Client: What is the target, and where does the binder sit?

Consultant: It is a toxin from Aurantimonas sp. 22II-16-19i, possibly just one domain. The site spans its N-terminus, a helix with the loop after it, and neighboring strands.

Client: Here is the target: MKIAWSDEKDAILKQQYGFGFDRVVVALSAERLLDERAHPNRVRYPHQYQWIVEIDGYAWVVPFVRRADGVFFKTMYPSRKATKHYLESRK

And the starting nanobody: QVQLVESGGGLVQAGGSLRLSCAASGSISSVLFMGWYRQAPGKQRELVAAILDDGNTNYADSVKGRFTISRDNAKNTVYLQMNSLKPGDTAVYYCNLLSLEGVRPRRYWGQGTQVTVSS

Predicted structure:
Amino acid sequence: MKIAWSDEKDAILKQQYGFGFDRVVVALSAERLLDERAHPNRVRYPHQYQWIVEIDGYAWVVPFVRRADGVFFKTMYPSRKATKHYLESRK
Amino acid sequence: QVQLVESGGGLVQAGGSLRLSCAASGSISSVLFMGWYRQAPGKQRELVAAILDDGNTNYADSVKGRFTISRDNAKNTVYLQMNSLKPGDTAVYYCNLLSLEGVRPRRYWGQGTQVTVSS
């Protein structure tokens, strides 16, 4: 099973956020997976799913597709809505 | 179903070494990574080391340079070489496996093996 991503997309994310997809792998290994769900637009994205991970106290949405030998991360973005829902729900 | 069988724990003097082993068996369809966690009495469980299927590794800062994780790709077996052990390394060490069953991550744990480092 492989976790993979586009090197070009990873470089864009590093420029935009200061880190890239390897931080998702760190979060998974550190028990920071908060949820998994199907992409909300199943008609347009019938094969995409999302992992919600905690990175530095904030929730990140990681869209991916399942492949025969692993997963392929499409992108990642921080989500205020997911942060409120998964990390601030006690408040 | 996945089963994890750990071995190699024990009592060792400070400065010594131990090697832990963990073999995975059962219905293993899609291993994302394997690794080691530890828990000392009264503390939260913490990551020690993890290795992905492609060989990339992740270590806790407290063990970098002293511990080495490795994997036998053919056997779904992971090893933790622990050198220069300190009393603060005393804990129960748990093998961990993360698999992807469909699109759902499933985490499996071993029974734990005690490591005790005496001064």

Consultant: Numbering runs sequentially along each chain, without an antibody scheme. All structures and binding effects here are computed, not measured.

Client: What does the first round, Leu52→Thr, do?

Consultant: It is predicted to boost binding greatly and becomes the current lead. In CDR2, leucine rests against the target's Val25, which threonine only grazes. Meanwhile, binder Val31 gains a backbone hydrogen bond with the target's Met1, and binder Asn58 reaches its Val26. The smaller side chain may let the nanobody settle closer.

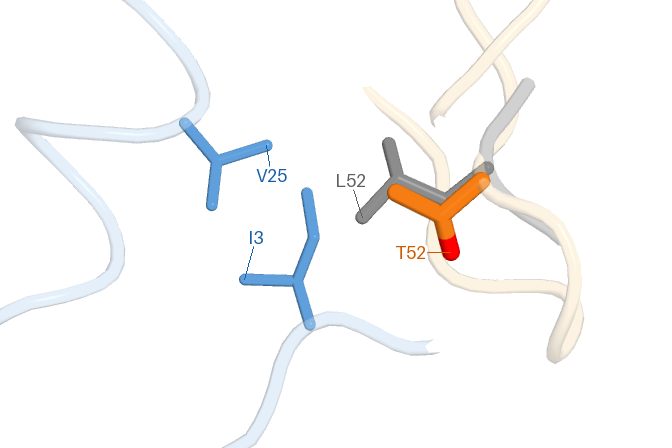
Leu52→Thr near the target's Ile3 and Val25, with the old side chain gray, the new one orange and target residues blue. In every panel, a dashed line is a polar contact in that particular model; the discussion ignores those that don't recur across predictions.

Client: And Asp54→Ser, also in CDR2?

Consultant: That is predicted to bind worse. Aspartate brushes the target's Ile3, whereas serine has no lasting contact, and binder Val31 loses its new hydrogen bond. Serine may support the arrangement around the target's N-terminus less well.

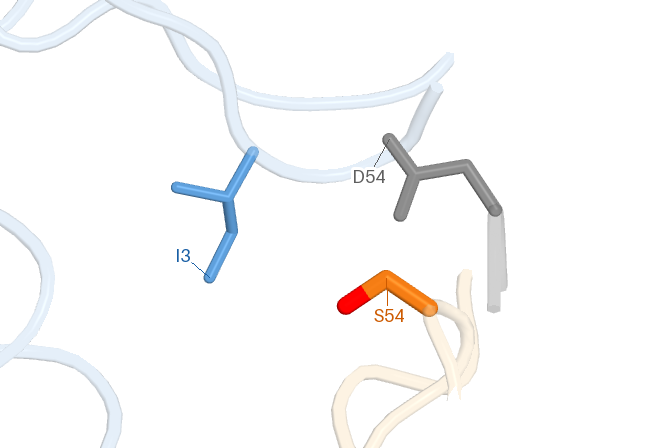
Asp54→Ser beside the target's Ile3.

Client: What about Ser30→Trp in CDR1?

Consultant: The model makes it less likely to bind. Serine only skims the target's Met1 and Arg66; tryptophan spreads over Lys2, Arg66 and the Ala68–Gly70 turn. But binder Val31, Asp53 and Leu100 all lose contact with the target's Met1, so the ring may displace more than it adds.

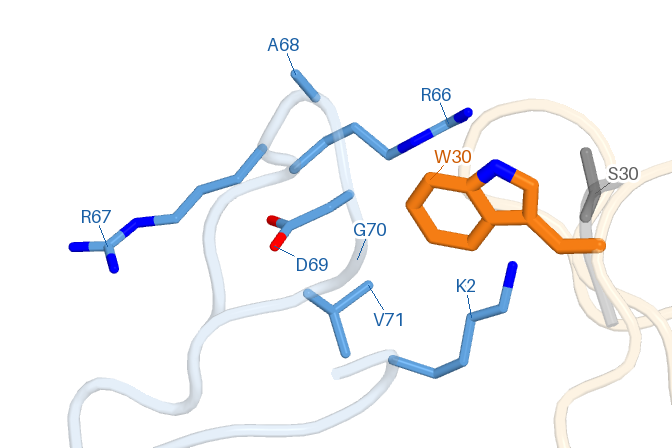
Ser30→Trp with the target's Lys2 and Arg66 through Val71.

Client: Suppose we combine Val31→Ala and Phe33→Glu?

Consultant: The pair is predicted to impair binding severely, and the model cannot place the nanobody reliably. In the current lead's CDR1, Val31 bonds to the target's Met1 and Phe33 covers its Leu28 and Ser29. Burying a charge there could be costly, but neither mutation is tested alone.

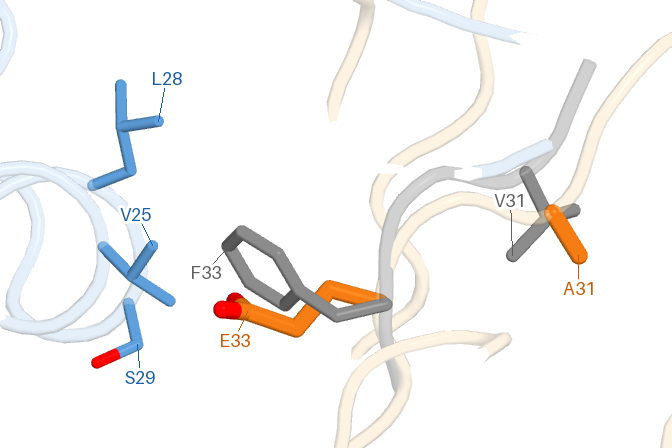
Val31→Ala and Phe33→Glu, laid onto the earlier pose, near the target's Val25, Leu28 and Ser29.

Client: How does Leu100→Arg fare in CDR3?

Consultant: It is predicted to bind far worse, with no trustworthy placement. Leucine nestles among the target's Met1, Trp51 and Arg66. Arginine would bring extra length and a positive charge beside another arginine, probably a poor fit.

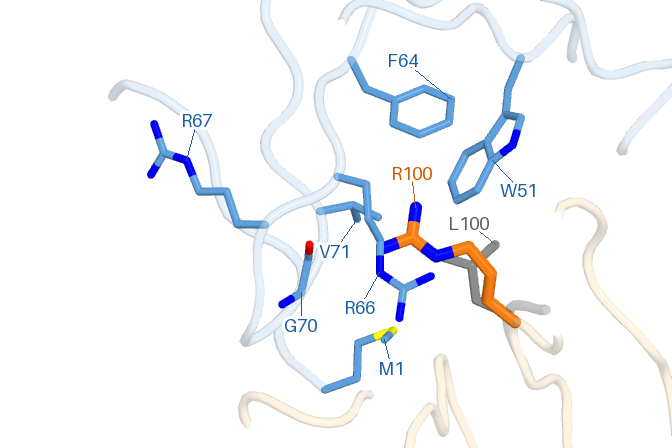
Leu100→Arg, laid onto the earlier pose, among target residues including Met1, Trp51 and Arg66.

Client: What happens with Asp54→Asn?

Consultant: Predicted binding is about the same, so the current lead stays. Both side chains lightly touch the target's Ile3. Asparagine keeps the shape without the charge, suggesting that the charge matters little.

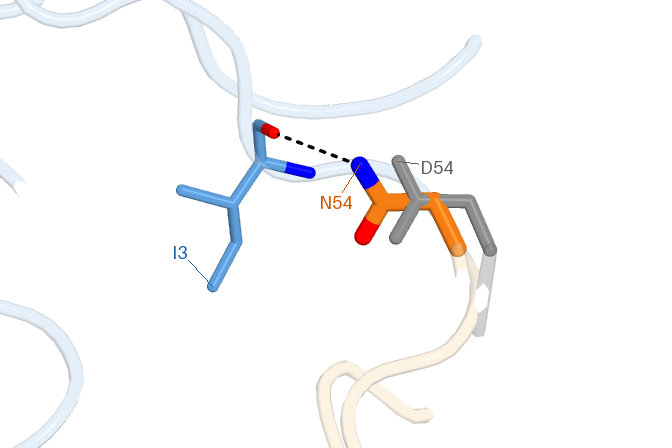
Asp54→Asn next to the target's Ile3.

Client: Next, Asn58→Gln with Arg107→Leu?

Consultant: Together they are predicted to diminish binding. In CDR2, Asn58 meets the target's Val26 and hydrogen-bonds to its Ser29, while glutamine only grazes Asp22. In CDR3, leucine lies against the target's Ser29 and Glu31 but cannot make arginine's hydrogen bond to the Leu28 backbone. Framework Arg45 also loses its salt bridge to the target's Glu31. Either mutation could be responsible.

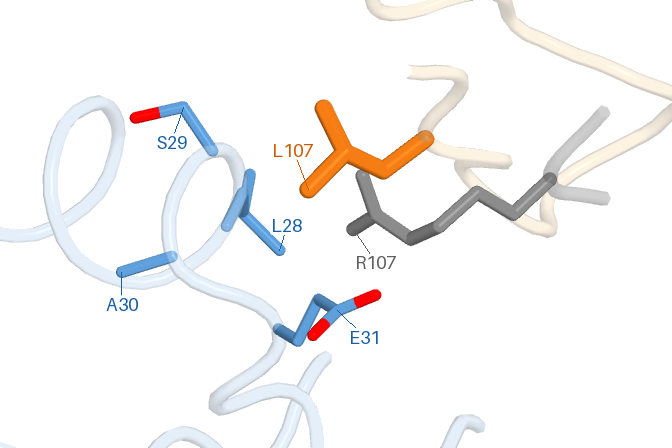
Arg107→Leu beside the target's Leu28 through Glu31.

Client: And Val103→Ile in CDR3?

Consultant: It leaves predicted binding essentially unchanged and is not kept. Both residues touch the target's Tyr49 and Phe64 and bond through their backbone to Trp51. Isoleucine also reaches Glu36, but this aromatic patch seems equally suited to either.

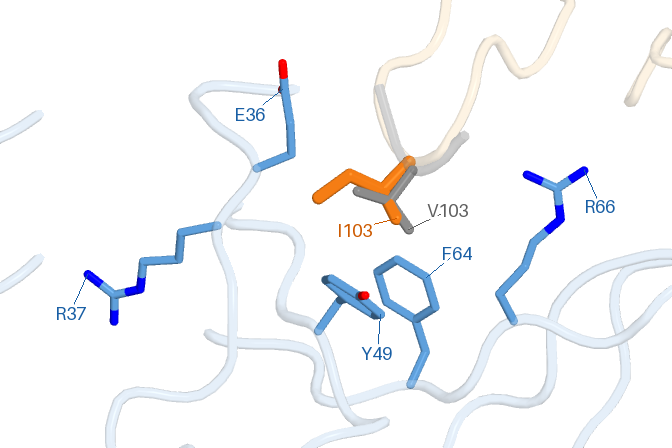
Val103→Ile with the target's Glu36, Arg37, Tyr49, Phe64 and Arg66.

Client: What of Ser29→Thr plus Leu32→Val in CDR1?

Consultant: That variant is far less likely to bind, by the model, and its position is uncertain. In the current lead, binder Ser29 hardly meets the target's Met1, while Leu32 lies against Met1 and Ile3. Valine may be too short for that hydrophobic contact, though threonine could contribute too.

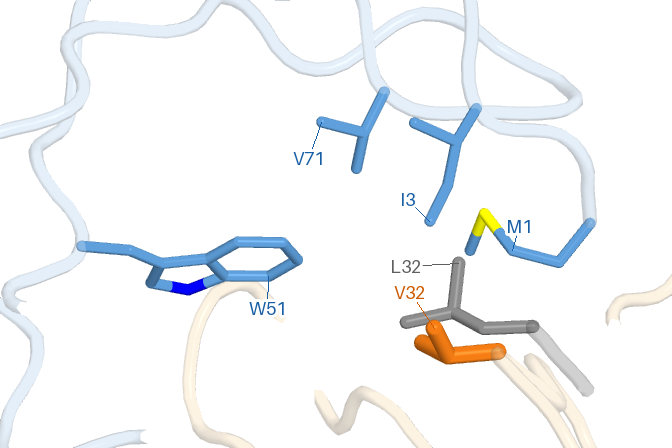
Leu32→Val near the target's Met1, Ile3, Trp51 and Val71.

Client: How about Leu100→Phe?

Consultant: It is predicted to impair binding sharply, leaving no dependable model of the complex. Phenylalanine is hydrophobic like leucine, yet fares poorly, as arginine does. The space between the target's Met1, Trp51 and Arg66 probably cannot take a larger side chain.

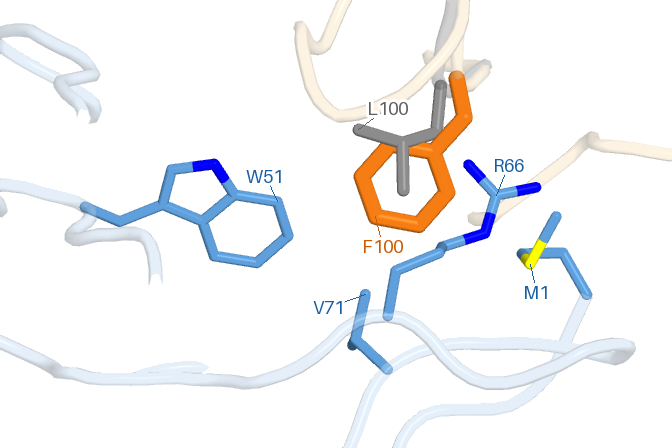
Leu100→Phe among the target's Met1, Trp51, Arg66 and Val71.

Client: And Asn56→Met in CDR2?

Consultant: This is predicted to bind better, and the current lead now carries it alongside Thr52. Asparagine has no persistent partner, while methionine reaches the target's Trp5. A flexible, nonpolar side chain plausibly extends the interface onto that ring.

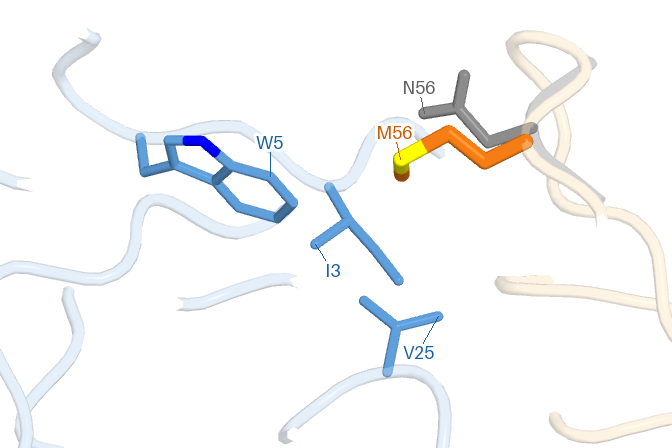
Asn56→Met with the target's Ile3, Trp5 and Val25.

Client: What does Arg107→Asn do?

Consultant: It is predicted to diminish binding. Asparagine still touches the target's Glu31 but loses the hydrogen bond to its Leu28 backbone, and binder Asn58 loses its bond to the target's Ser29. Arginine's reach, and perhaps its charge near the glutamate, appear useful.

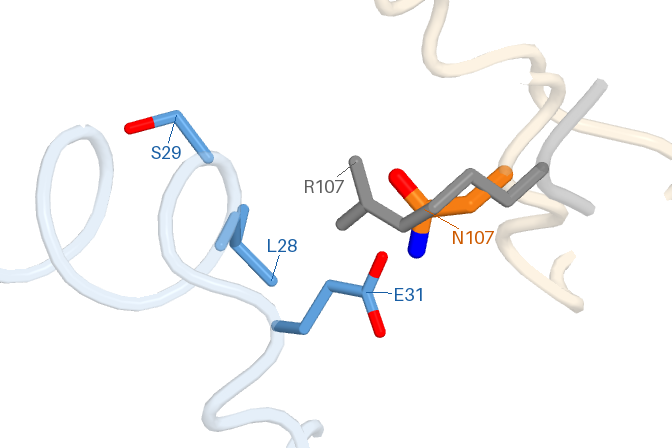
Arg107→Asn near the target's Leu28, Ser29 and Glu31.

Client: Now Leu32→Val together with Phe33→Asp?

Consultant: These are predicted to bind much worse, and no convincing arrangement emerges. Leucine's contact with the target's Ile3 and phenylalanine's with its Leu28 and Ser29 are both at stake. Shortening one and charging the other probably erodes CDR1's hydrophobic face, but their effects cannot be separated.

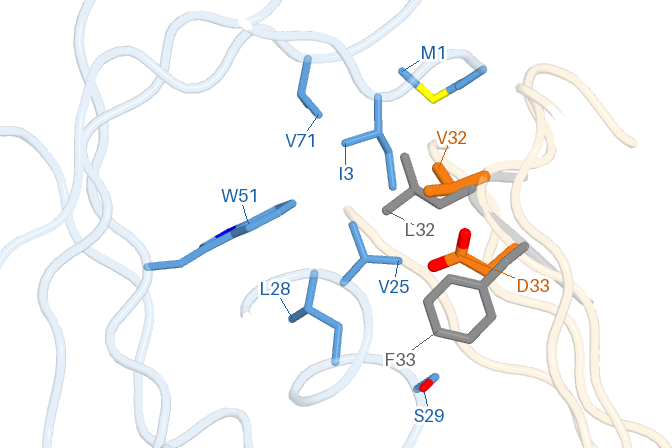
Leu32→Val and Phe33→Asp, laid onto the earlier pose, with target residues including Ile3, Leu28 and Ser29.

Client: What about Arg104→Tyr and Arg107→Thr in CDR3?

Consultant: By the model, binding becomes much less likely. Tyrosine stays against the target's Glu36 but cannot form the salt bridge. Threonine stays by the target's Glu31 but loses the bond to its Leu28. Removing both positive charges from an acidic surface is a plausible cause, though each one's share is unknown.

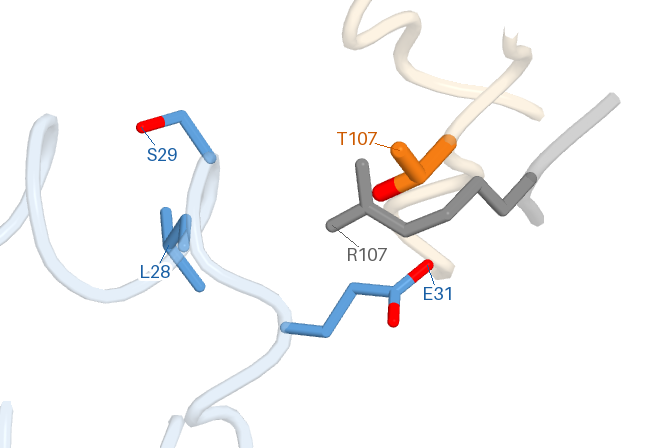
Arg107→Thr beside the target's Leu28, Ser29 and Glu31.

Client: And Asp54→Glu?

Consultant: Predicted binding hardly moves, so aspartate stays. It now sits against the target's Lys2; glutamate keeps that contact and adds a hydrogen bond to the Ile3 backbone. The longer chain's flexibility may offset the extra bond.

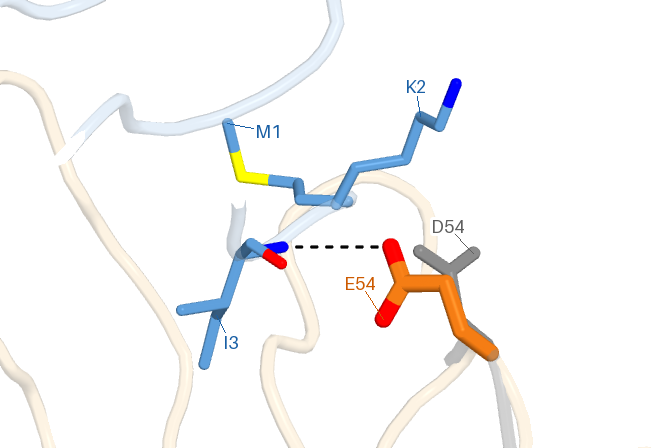
Asp54→Glu with the target's Met1, Lys2 and Ile3.

Client: How does Pro105→Lys do in CDR3?

Consultant: It is predicted to impair binding. Proline lies against the target's Leu33 and Trp51. Lysine keeps Leu33 and gains a backbone hydrogen bond to Glu36, but leaves Trp51, while binder Val103 loses its hold on the target's Trp51 and Phe64. A charged side chain may unsettle this hydrophobic patch.

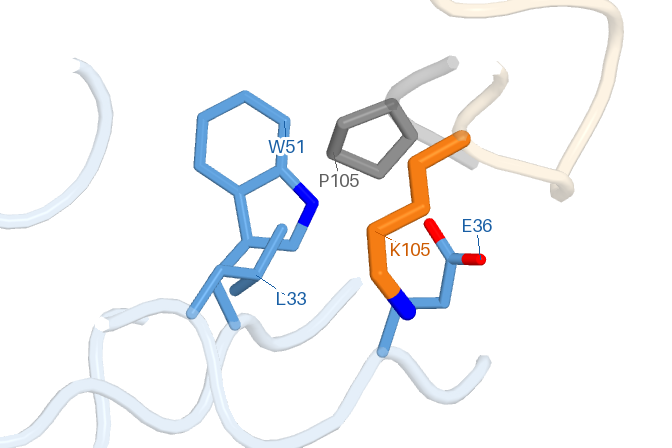
Pro105→Lys near the target's Leu33, Glu36 and Trp51.

Client: What happens with Phe33→Ile and Pro105→Leu?

Consultant: The combination is predicted to improve binding, and both join the current lead. Ile33 meets the target's Ile3 instead of its Leu28 and Ser29. Leu105 keeps proline's partners, Leu33 and Trp51, and has the backbone NH that proline lacks, allowing a hydrogen bond to the target's Glu36. Binder Ser30 gains a bond to the target's Asp69 backbone, while binder Val31 and Asn58 lose theirs to Met1 and Ser29, so those seem dispensable. Neither mutation can be credited alone.

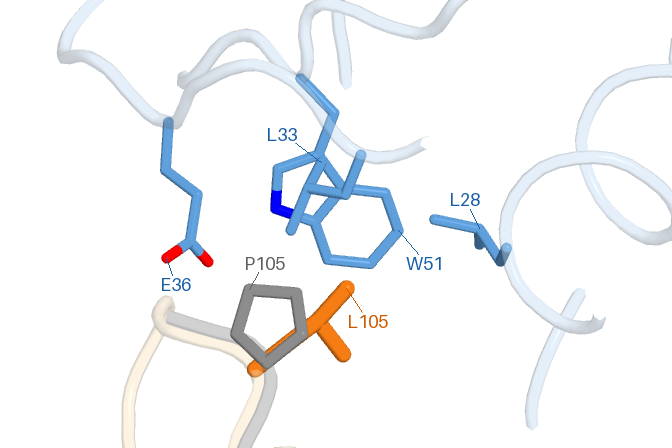
Pro105→Leu with the target's Leu28, Leu33, Glu36 and Trp51.

Client: And Ser30→Tyr with Gly102→Phe?

Consultant: That pair is predicted to bind worse. Tyrosine trades serine's bond to the target's Asp69 for one to the Ala68 backbone and leans on Lys2 and Arg66. In CDR3, phenylalanine keeps glycine's backbone bond to the target's Arg66 and adds contact with Tyr49. However, binder Ile33 leaves the target's Ile3, and binder Arg104 loses its salt bridge to Glu36. Either ring might be shifting the loops.

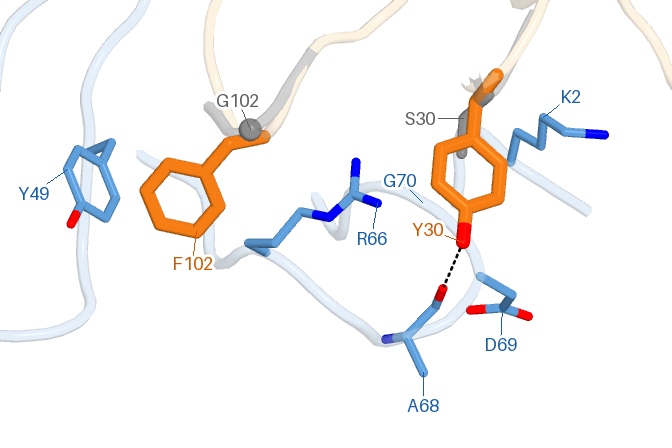
Ser30→Tyr and Gly102→Phe with target residues including Lys2, Tyr49, Arg66, Ala68 and Asp69.

Client: Which design comes out best overall?

Consultant: The one carrying Phe33→Ile, Leu52→Thr, Asn56→Met and Pro105→Leu. It is predicted to bind far better than the start, with a confidently modelled interface, in which Met56 now rests against the target's Asp22 and Val25.

Its sequence is: QVQLVESGGGLVQAGGSLRLSCAASGSISSVLIMGWYRQAPGKQRELVAAITDDGMTNYADSVKGRFTISRDNAKNTVYLQMNSLKPGDTAVYYCNLLSLEGVRLRRYWGQGTQVTVSS

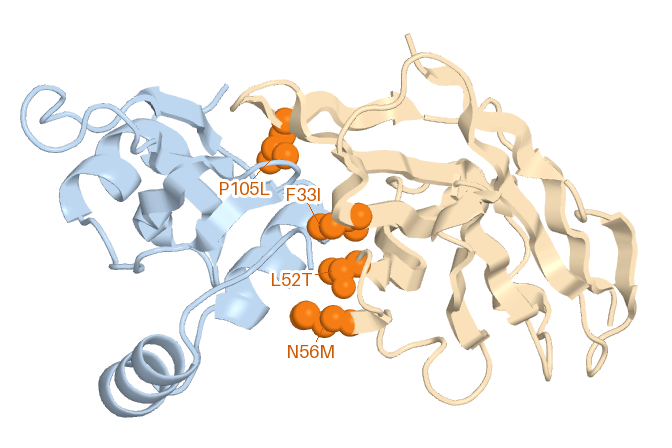
The final complex, with the target pale blue, the binder pale orange and side chains that differ from the start as orange spheres.

Client: So what does this target want from a binder?

Consultant: The predictions favor well-fitted hydrophobic side chains flanked by arginines. On the binder, that means Leu100 against the target's Trp51 and Arg66, valine or isoleucine at 103 by its Tyr49, and a nonpolar residue at 105 over its Leu33 and Trp51. Binder Leu32 and Ile33 cover the target's Ile3, while threonine at 52 and methionine at 56 suit CDR2. Binder Arg45 and Arg107 attend to the target's Glu31, and Arg104 to its Glu36. Position 54 accepts aspartate, asparagine or glutamate.

They disfavor larger residues at binder position 100, bulky rings at 30, serine at 54, lysine at 105 and replacing Arg107. Valine at 32, acids at 33 and losing Arg104 also look risky, though these appear only in paired mutations. Extra contacts at one position seem to help only if the surrounding interface holds together.